Q: The target is a metalloregulator ArsR/SmtB family transcription factor from Saprospirales, and the binder is an antibody Fv.

Target sequence: MAYTTDSLQFLERATETLRAAAHPIRLSIIGLLAEEGPRTVKHIHESLDIQQPVASHHLRIMKDKGIVDVERDGQNSRYGLRDKRFAGLLEIMRELI

Starting Fv, heavy then light chain, each numbered sequentially: VH: QVQLVQSGAEVKKPGSSVKVSCKASGGSSLSNIISWVRQAPGQGLEWMGWININNGRTNYAQKFQGRVIITADESSNTAYMELNSLKSEDTAVYYCAKKVIELILIGGFWVLKVTYIWGQGTMVTVSS VL: DIVLTQTPLSLPVSLGDQASISCRSSQSRLQRILGSSLHWYLQKPGQSPKLLIYKASNRESGVPDRFSGSGSGTDFTLKISRVEAEDLGVYFCSQYGISNELTFGAGTKLELK

This is the structural model for those sequences.
Amino acid sequence: MAYTTDSLQFLERATETLRAAAHPIRLSIIGLLAEEGPRTVKHIHESLDIQQPVASHHLRIMKDKGIVDVERDGQNSRYGLRDKRFAGLLEIMRELI
Amino acid sequence: QVQLVQSGAEVKKPGSSVKVSCKASGGSSLSNIISWVRQAPGQGLEWMGWININNGRTNYAQKFQGRVIITADESSNTAYMELNSLKSEDTAVYYCAKKVIELILIGGFWVLKVTYIWGQGTMVTVSS
Amino acid sequence: DIVLTQTPLSLPVSLGDQASISCRSSQSRLQRILGSSLHWYLQKPGQSPKLLIYKASNRESGVPDRFSGSGSGTDFTLKISRVEAEDLGVYFCSQYGISNELTFGAGTKLELK
């Protein structure tokens, strides 16, 4: 099958975005944010019972691919889901598997 | 709005089977899950199992494993619950409940709302 | 598997009283994160359960503001600020689990003294 430059570029970007979600900790963060709304890194790492540098690392991976976004509020930064399709991701997966 | 309409009341003898239908109409949802829940007179709610009406996958509560069969007809958007080897303690109202997923935008971020819509119930009476 | 423990099982009241119903969940921290919102229902005789509160504290449309839900983690409370005759019935808490199983509390019967 011959791909156009545009279709190959799309498939490469789609793959990298899926990889950014494909981790138990990152899926757990997505689920937490879908349930509770935007949260700080402190709240996230405490809720997941992981160390704060671990939570920050996974948030950066997802932010770089547009899965989460951050809103600054003075000294507090809150991460949340800007796209409803990611907010529904765990429910979709729960019904598939 | 999603609505669930169940089949009518039934009177059954011990040892027989019953098959209750639940037709979903209106609206669409991300979820294809229909659960079955029963309630004996004066008792609480008891989950029996669910079906994904799109792919036919089921999950049964351990208490009902081997006696309940939940099926679906995707073309008519209808789920069925069949309970075999009926006993007098199976006398109950049988409900279907459909999972409804809503996504709500709050302050520029998306939040999940999951609820259930209930059918009207089907009374099944098991007596000699 | 989630176990929901309601207290009390019976709650006798006079009209105008404040009522409080507790629901305690056995769910793990991970189960909470994976999306098992706590709901409150009222069931009147001969009727299907009617949603009052979703996600622990949010009133469903059309539910009077005398109903409020609170709590987080594993401990949840439903309060009625002034009980009216239409509020009598059986109250259930409910959650759904990781595999979409529904779990219900045993119920609290709100009844006149």

All structures and binding outcomes discussed here are computed from predicted interfaces; none has been measured.

Take light N100Y first, a substitution in CDR-L3. Which is predicted to bind the target more strongly, this variant or the reference, here the starting design?

A: Neither; they are predicted to be equivalent, so the reference stays as it is. Light Asn100 packs against target Arg94, on a helix. Tyr100 keeps that contact, reaches target Glu95 as well, and hydrogen-bonds to target Glu91. Meanwhile light Tyr96 loses its own hydrogen bond and packing with Glu91. One tyrosine seems to take over the other's role, which would explain the level result.

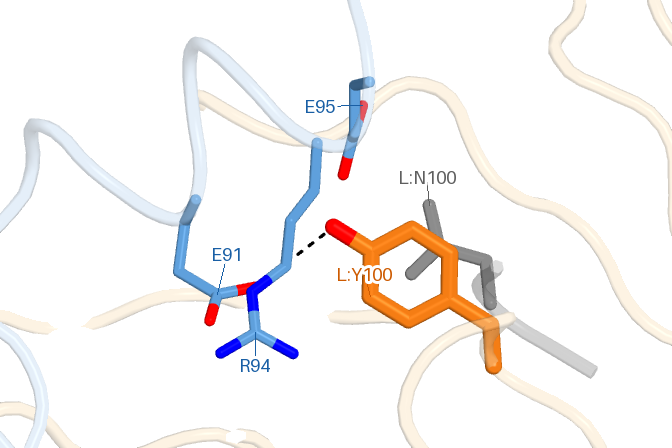
Light N100Y, with the old side chain in gray, the new one in orange and target Glu91, Arg94 and Glu95 in blue. The close-ups each come from a single predicted structure, whose polar contacts are dashed; the description keeps to bonds found in a majority of the models.

Q: Next, two substitutions together: heavy S31L in CDR-H1 and light G35N in CDR-L1. Is predicted binding preserved?

A: No, it is predicted to be reduced, and the reference is kept. Heavy Ser31 hydrogen-bonds to target Glu95, whereas Leu31 can only pack against it. Heavy Asn52 also loses its hydrogen bond to the backbone of Glu95. Light residue 35 makes only slight contact with the target as either glycine or asparagine. A greasy leucine is probably a poor partner for a charged glutamate, but the pair doesn't show which substitution costs more.

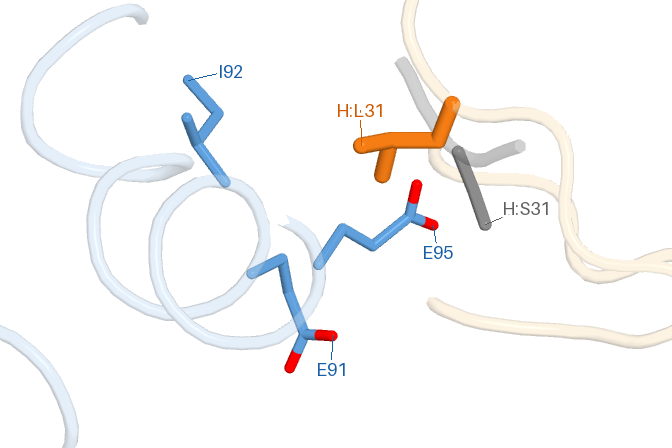
Heavy S31L beside target Glu91, Ile92 and Glu95.

Q: Now heavy W110F in CDR-H3 with light Y96R in CDR-L3. Is this pair predicted to hurt binding?

A: No, it is predicted to help, and both substitutions are carried into a new reference. Heavy Trp110 packs on target Arg82, Asp83 and Lys84, and its side chain hydrogen-bonds to the backbone of Arg82. Phe110 keeps the packing and the backbone pairing with target Leu81, but loses that side-chain bond. At light 96, tyrosine's hydrogen bond to target Glu91 becomes arginine's salt bridge, although target Arg94 brings a like charge close by. Light Lys55 also gains a salt bridge with target Glu35. The opposite charges probably favor the variant, but the two substitutions aren't separated here.

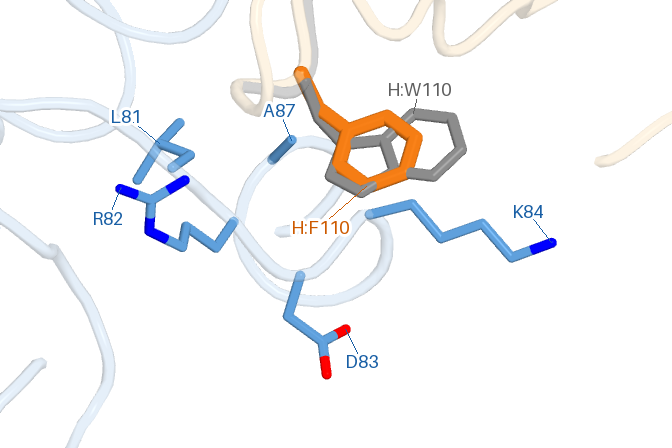
Heavy W110F against target Leu81, Arg82, Asp83, Lys84 and Ala87.

Q: From that reference, could heavy G107N in CDR-H3 plus light I33V in CDR-L1 boost predicted binding?

A: No, the pair is predicted to weaken it by a large margin, so neither is kept. Light Val33 still packs on target Leu48 and also meets Leu32 and Ser47, so its contacts look no poorer than isoleucine's. The losses lie in CDR-H3: Leu103 leaves target Ala87, Phe109 leaves Asp69, and the backbone of Gly108 loses its hydrogen bond to Arg82. Asparagine is bulkier than glycine and may disturb that loop, though the pairing leaves this unproven.

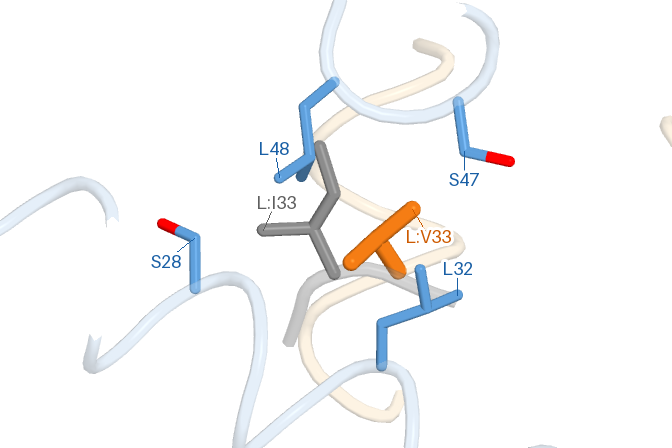
Light I33V near target Ser28, Leu32, Ser47 and Leu48.

Q: Heavy N52D in CDR-H2 comes with light R32K in CDR-L1. Which is the stronger predicted binder, variant or reference?

A: The reference, by a wide margin in the predictions, and it stands. Heavy Asn52 uses its side chain to hydrogen-bond to the backbone of target Glu95. Light Arg32 only grazes target Glu35. In the variant, neither new side chain can be placed with any confidence. Aspartate would bring a negative charge towards a glutamate, a plausible reason for the drop, while R32K at least keeps its positive charge. Still, the two are tested only together.

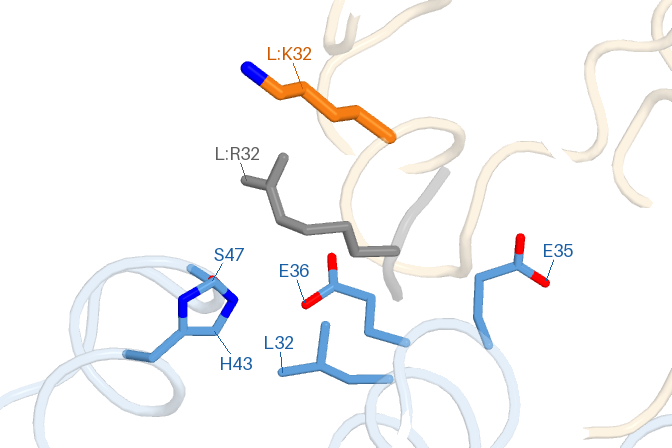
Light R32K, the variant laid onto the earlier design's pose, near target Leu32, Glu35, Glu36, His43 and Ser47.

Q: Light G35A is a single substitution in CDR-L1. Is predicted binding preserved?

A: No, it is predicted to be reduced, and glycine stays. Light Gly35 has only a slight contact with target Glu35, and Ala35 has no lasting one. So small a change in contacts hardly explains the result. Glycine's greater backbone freedom may matter to the loop here, but that is a guess.

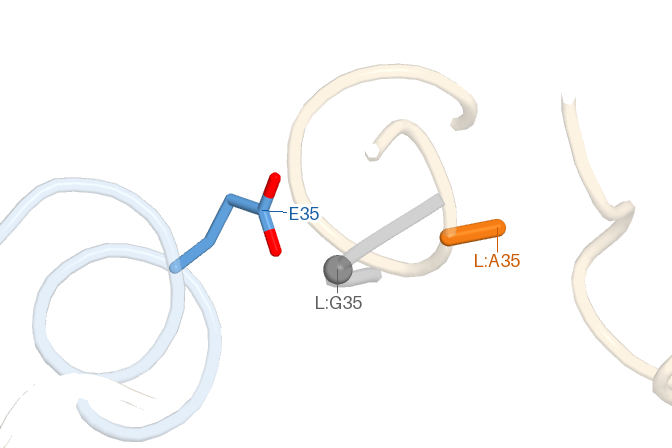
Light G35A beside target Glu35.

Q: What of heavy R57S in CDR-H2 with heavy G107N in CDR-H3? Is the pair predicted to hurt binding?

A: Yes, it is predicted to hurt badly, and neither is adopted. Heavy Arg57 packs on target Ile97, at the end of the chain shown, and its side chain hydrogen-bonds to that residue's backbone. Serine is probably too short to do both jobs. The variant's pose is too uncertain to show what replaces these contacts, and G107N has now appeared in two pairs with large predicted losses, so the blame can't be assigned.

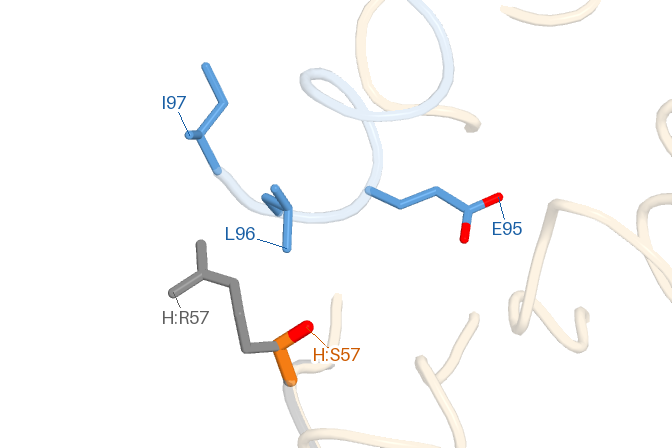
Heavy R57S, the variant laid onto the earlier design's pose, near target Glu95, Leu96 and Ile97.

Q: Could heavy G108N in CDR-H3, along with light S36G in CDR-L1, boost predicted binding?

A: Yes, the pair is predicted to improve it, and both substitutions join the reference. Heavy Gly108 offers target Arg82 a backbone hydrogen bond. Asn108 gives that up, but hydrogen-bonds to and packs on target Glu71, on a strand. Light residue 36 has no lasting contact with the target before or after. The gain therefore seems more likely to come from asparagine's polar side chain, although S36G isn't tested alone.

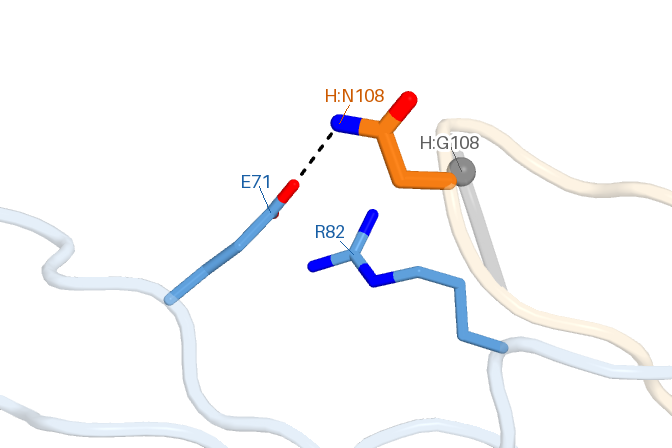
Heavy G108N with target Glu71 and Arg82.

Q: Heavy V100I and heavy F110W, both in CDR-H3, come next. Which is predicted to bind more strongly, variant or reference?

A: Neither; the predictions put them level, and the reference keeps Val100 and Phe110. Heavy residue 100 has no steady contact with the target as valine or isoleucine. Trp110 restores the side-chain hydrogen bond to the backbone of target Arg82, while the packing on Arg82, Asp83 and Lys84 and the backbone pairing with Leu81 carry on. Both rings are large and aromatic, which may be why the swap matters so little.

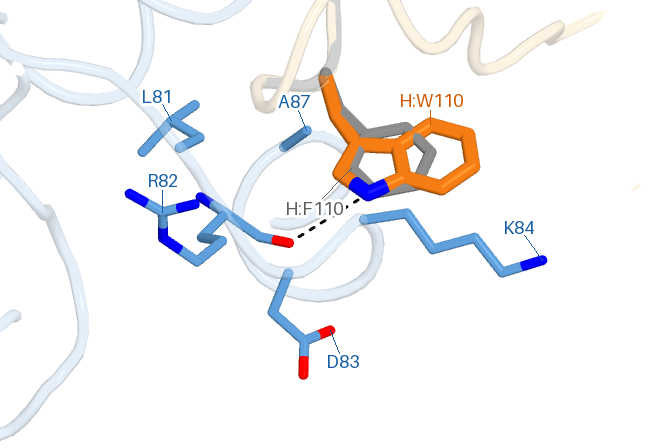
Heavy F110W against target Leu81, Arg82, Asp83, Lys84 and Ala87.

Q: Suppose heavy F110W is joined instead by heavy F109Y, also in CDR-H3. Is predicted binding preserved?

A: No, it is predicted to fall sharply, and both phenylalanines stay. Heavy Phe109 packs among target Pro38, Asp69, Glu71, Gly80, Leu81 and Arg82. Tyr109 keeps most of this and even adds a hydrogen bond to the backbone of Glu71, but loses Asp69. Nearby, Asn108 no longer packs on Glu71. As F110W was level in its previous pairing, F109Y is the likelier cause; tyrosine's extra hydroxyl may fit poorly where a plain ring does well.

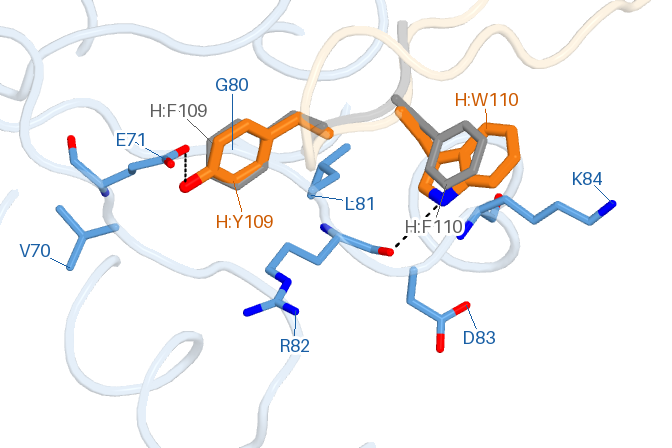
Heavy F109Y and F110W with target Val70, Glu71, Gly80, Leu81, Arg82, Asp83 and Lys84.

Q: Is heavy L30F in CDR-H1, combined with heavy N108D in CDR-H3, predicted to hurt binding?

A: Yes, the predicted loss is large, and neither is kept. Heavy residue 30 makes only slight contact with target Glu95 as either leucine or phenylalanine. Asn108, by contrast, loses its hydrogen bond and packing with target Glu71 on becoming aspartate, which has no steady contact at all. Phe109 also gives up Asp69 and Glu71, and Leu103 gives up Ala87. Repulsion between aspartate and the acidic Glu71 is a likely reason, though L30F can't be fully cleared.

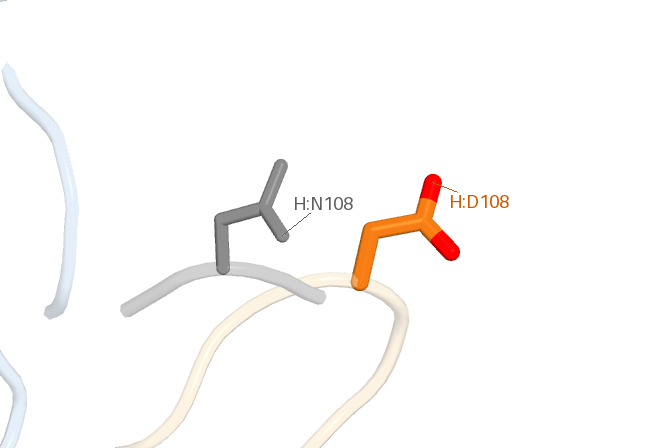
Heavy N108D, the old binder laid onto the new pose, with no target residue close enough to be drawn.

Q: Could heavy F110M in CDR-H3 with light R96T in CDR-L3 boost predicted binding?

A: No, the pair is predicted to weaken it by a large margin, and the reference is unchanged. Heavy Phe110 packs on target Arg82, Asp83 and Lys84; light Arg96 forms a salt bridge with target Glu91 and packs on Arg94. Neither replacement is placed reliably. Threonine has no charge to offer Glu91 and methionine has no aromatic ring, so either could be costly, and the pair doesn't say which.

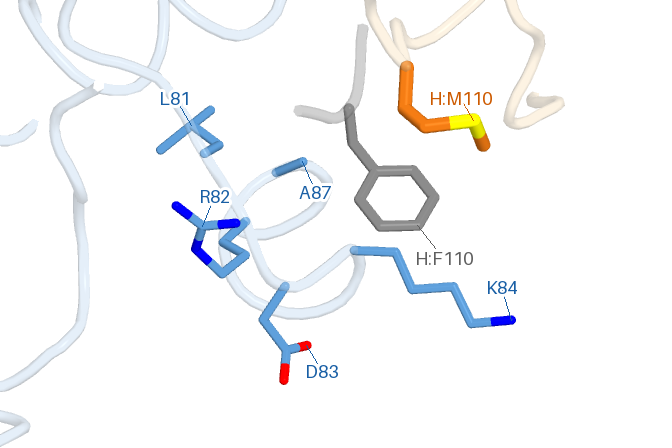
Heavy F110M, the variant laid onto the earlier design's pose, near target Leu81, Arg82, Asp83, Lys84 and Ala87.

Q: Take heavy F110W entirely alone. Which is predicted to be stronger, variant or reference?

A: Neither; they are predicted to be equivalent, and Phe110 remains. Trp110 again adds a side-chain hydrogen bond to the backbone of target Arg82, while light Arg96 stops packing on Arg94. Those changes may offset each other. This result strengthens the case against F109Y in the earlier pair. It also hints that Y96R contributed more than W110F to their joint gain, though the surrounding design has since changed.

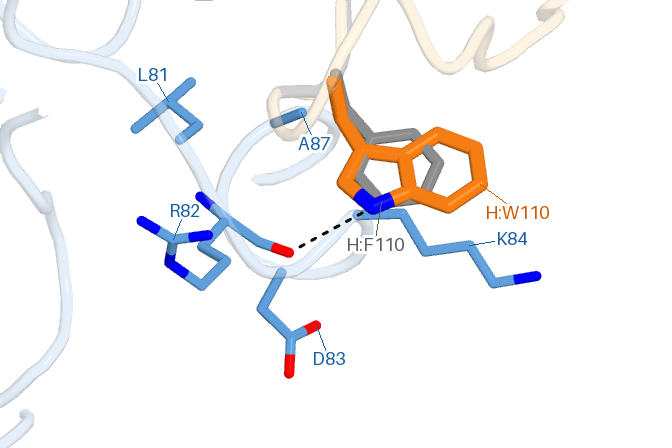
Heavy F110W alone, with target Leu81, Arg82, Asp83, Lys84 and Ala87.

Q: Light I33V and light L34F are neighbors in CDR-L1. Is predicted binding preserved with both?

A: No, it is predicted to be reduced, so Ile33 and Leu34 stay. Val33 packs on target Leu32 just as isoleucine does. Phe34 keeps its backbone hydrogen bond to target Arg94 and adds packing on Ser28 and Leu90. Elsewhere, light Arg96 stops packing on Arg94, while heavy Lys99 begins to pack on Glu91. The contacts don't clearly explain the loss; the larger phenylalanine may strain the loop.

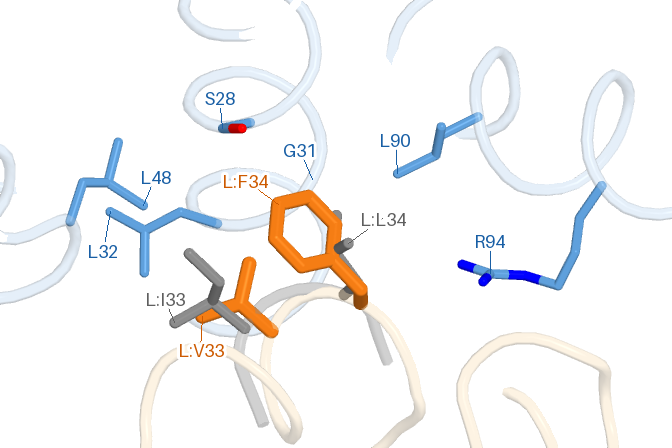
Light I33V and L34F near target Ser28, Gly31, Leu32, Leu48, Leu90 and Arg94.

Q: And heavy L103Y, a single substitution in CDR-H3: is it predicted to hurt binding?

A: No, it is predicted to help, and Tyr103 enters the reference. Heavy Leu103 packs on target Lys84 and Ala87, on a helix. Tyr103 keeps both and extends to Gly88. Heavy Leu112 shifts too, gaining Ala87 and losing Glu91. Tyrosine's larger, aromatic side chain probably covers more of this helix.

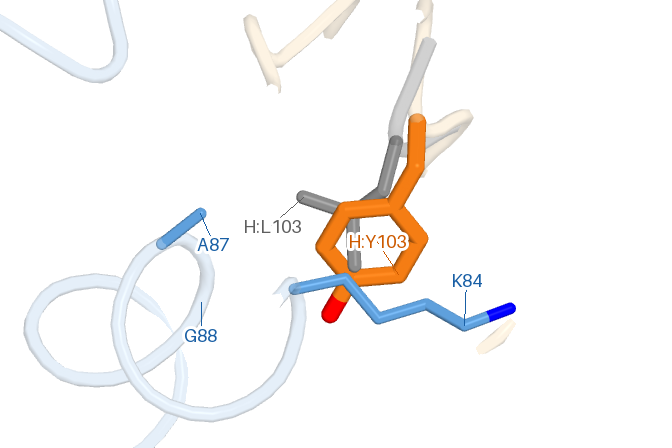
Heavy L103Y on target Lys84, Ala87 and Gly88.

Q: Which design is best overall in the predictions, and what is its sequence?

A: It is this last variant, predicted to bind far more strongly than the starting design. It carries heavy W110F, G108N and L103Y, and light Y96R and S36G.

Final Fv, heavy then light chain: VH: QVQLVQSGAEVKKPGSSVKVSCKASGGSSLSNIISWVRQAPGQGLEWMGWININNGRTNYAQKFQGRVIITADESSNTAYMELNSLKSEDTAVYYCAKKVIEYILIGNFFVLKVTYIWGQGTMVTVSS VL: DIVLTQTPLSLPVSLGDQASISCRSSQSRLQRILGGSLHWYLQKPGQSPKLLIYKASNRESGVPDRFSGSGSGTDFTLKISRVEAEDLGVYFCSQRGISNELTFGAGTKLELK

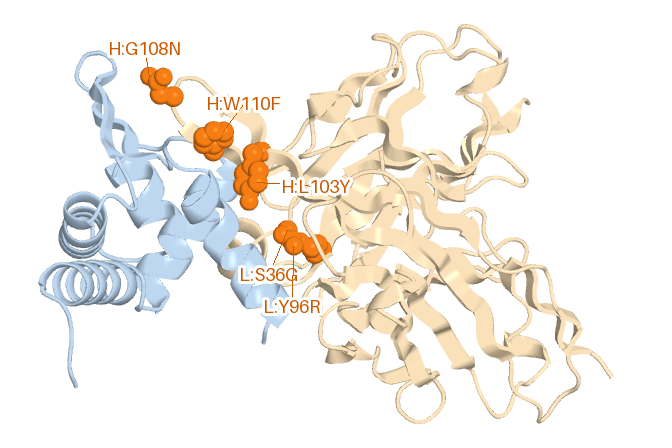
The whole final complex, target pale blue and binder pale orange, with the side chains that differ from the start as orange spheres.

Q: So what does this target want from a binder?

A: The predictions favor a long CDR-H3 that carries much of the interface. Heavy 103 does best with a broad aromatic tyrosine over Lys84, Ala87 and Gly88. Heavy 109 favors phenylalanine, with tyrosine the probable culprit in a large predicted loss. Heavy 110 accepts phenylalanine or tryptophan equally; methionine is doubtful. Heavy 108 seems to suit a neutral, polar asparagine facing Glu71, and aspartate looks risky.

The target's helices present Glu35, Glu91 and Glu95, so positive or hydrogen-bonding side chains suit them. In the final model, light Arg96 and heavy Lys99 form salt bridges with Glu91, Lys99 also reaches Glu95, and light Lys55 pairs with Glu35. The two lysines were never varied, so their importance is inferred from contacts alone. Heavy Ser31, Asn52 and Arg57 are best left to their hydrogen bonds around Glu95 and Ile97, though their replacements were tried only in losing pairs.

Two glycines also deserve care. Light Gly35 is predicted to be better than alanine in a direct swap, and replacing heavy Gly107 with asparagine features in two large predicted losses. Light Ile33 and Leu34 are safer kept, while light 100 tolerates asparagine or tyrosine. Above all, the predictions advise against adding negative charge near these glutamates, or trading polar contacts with them for grease.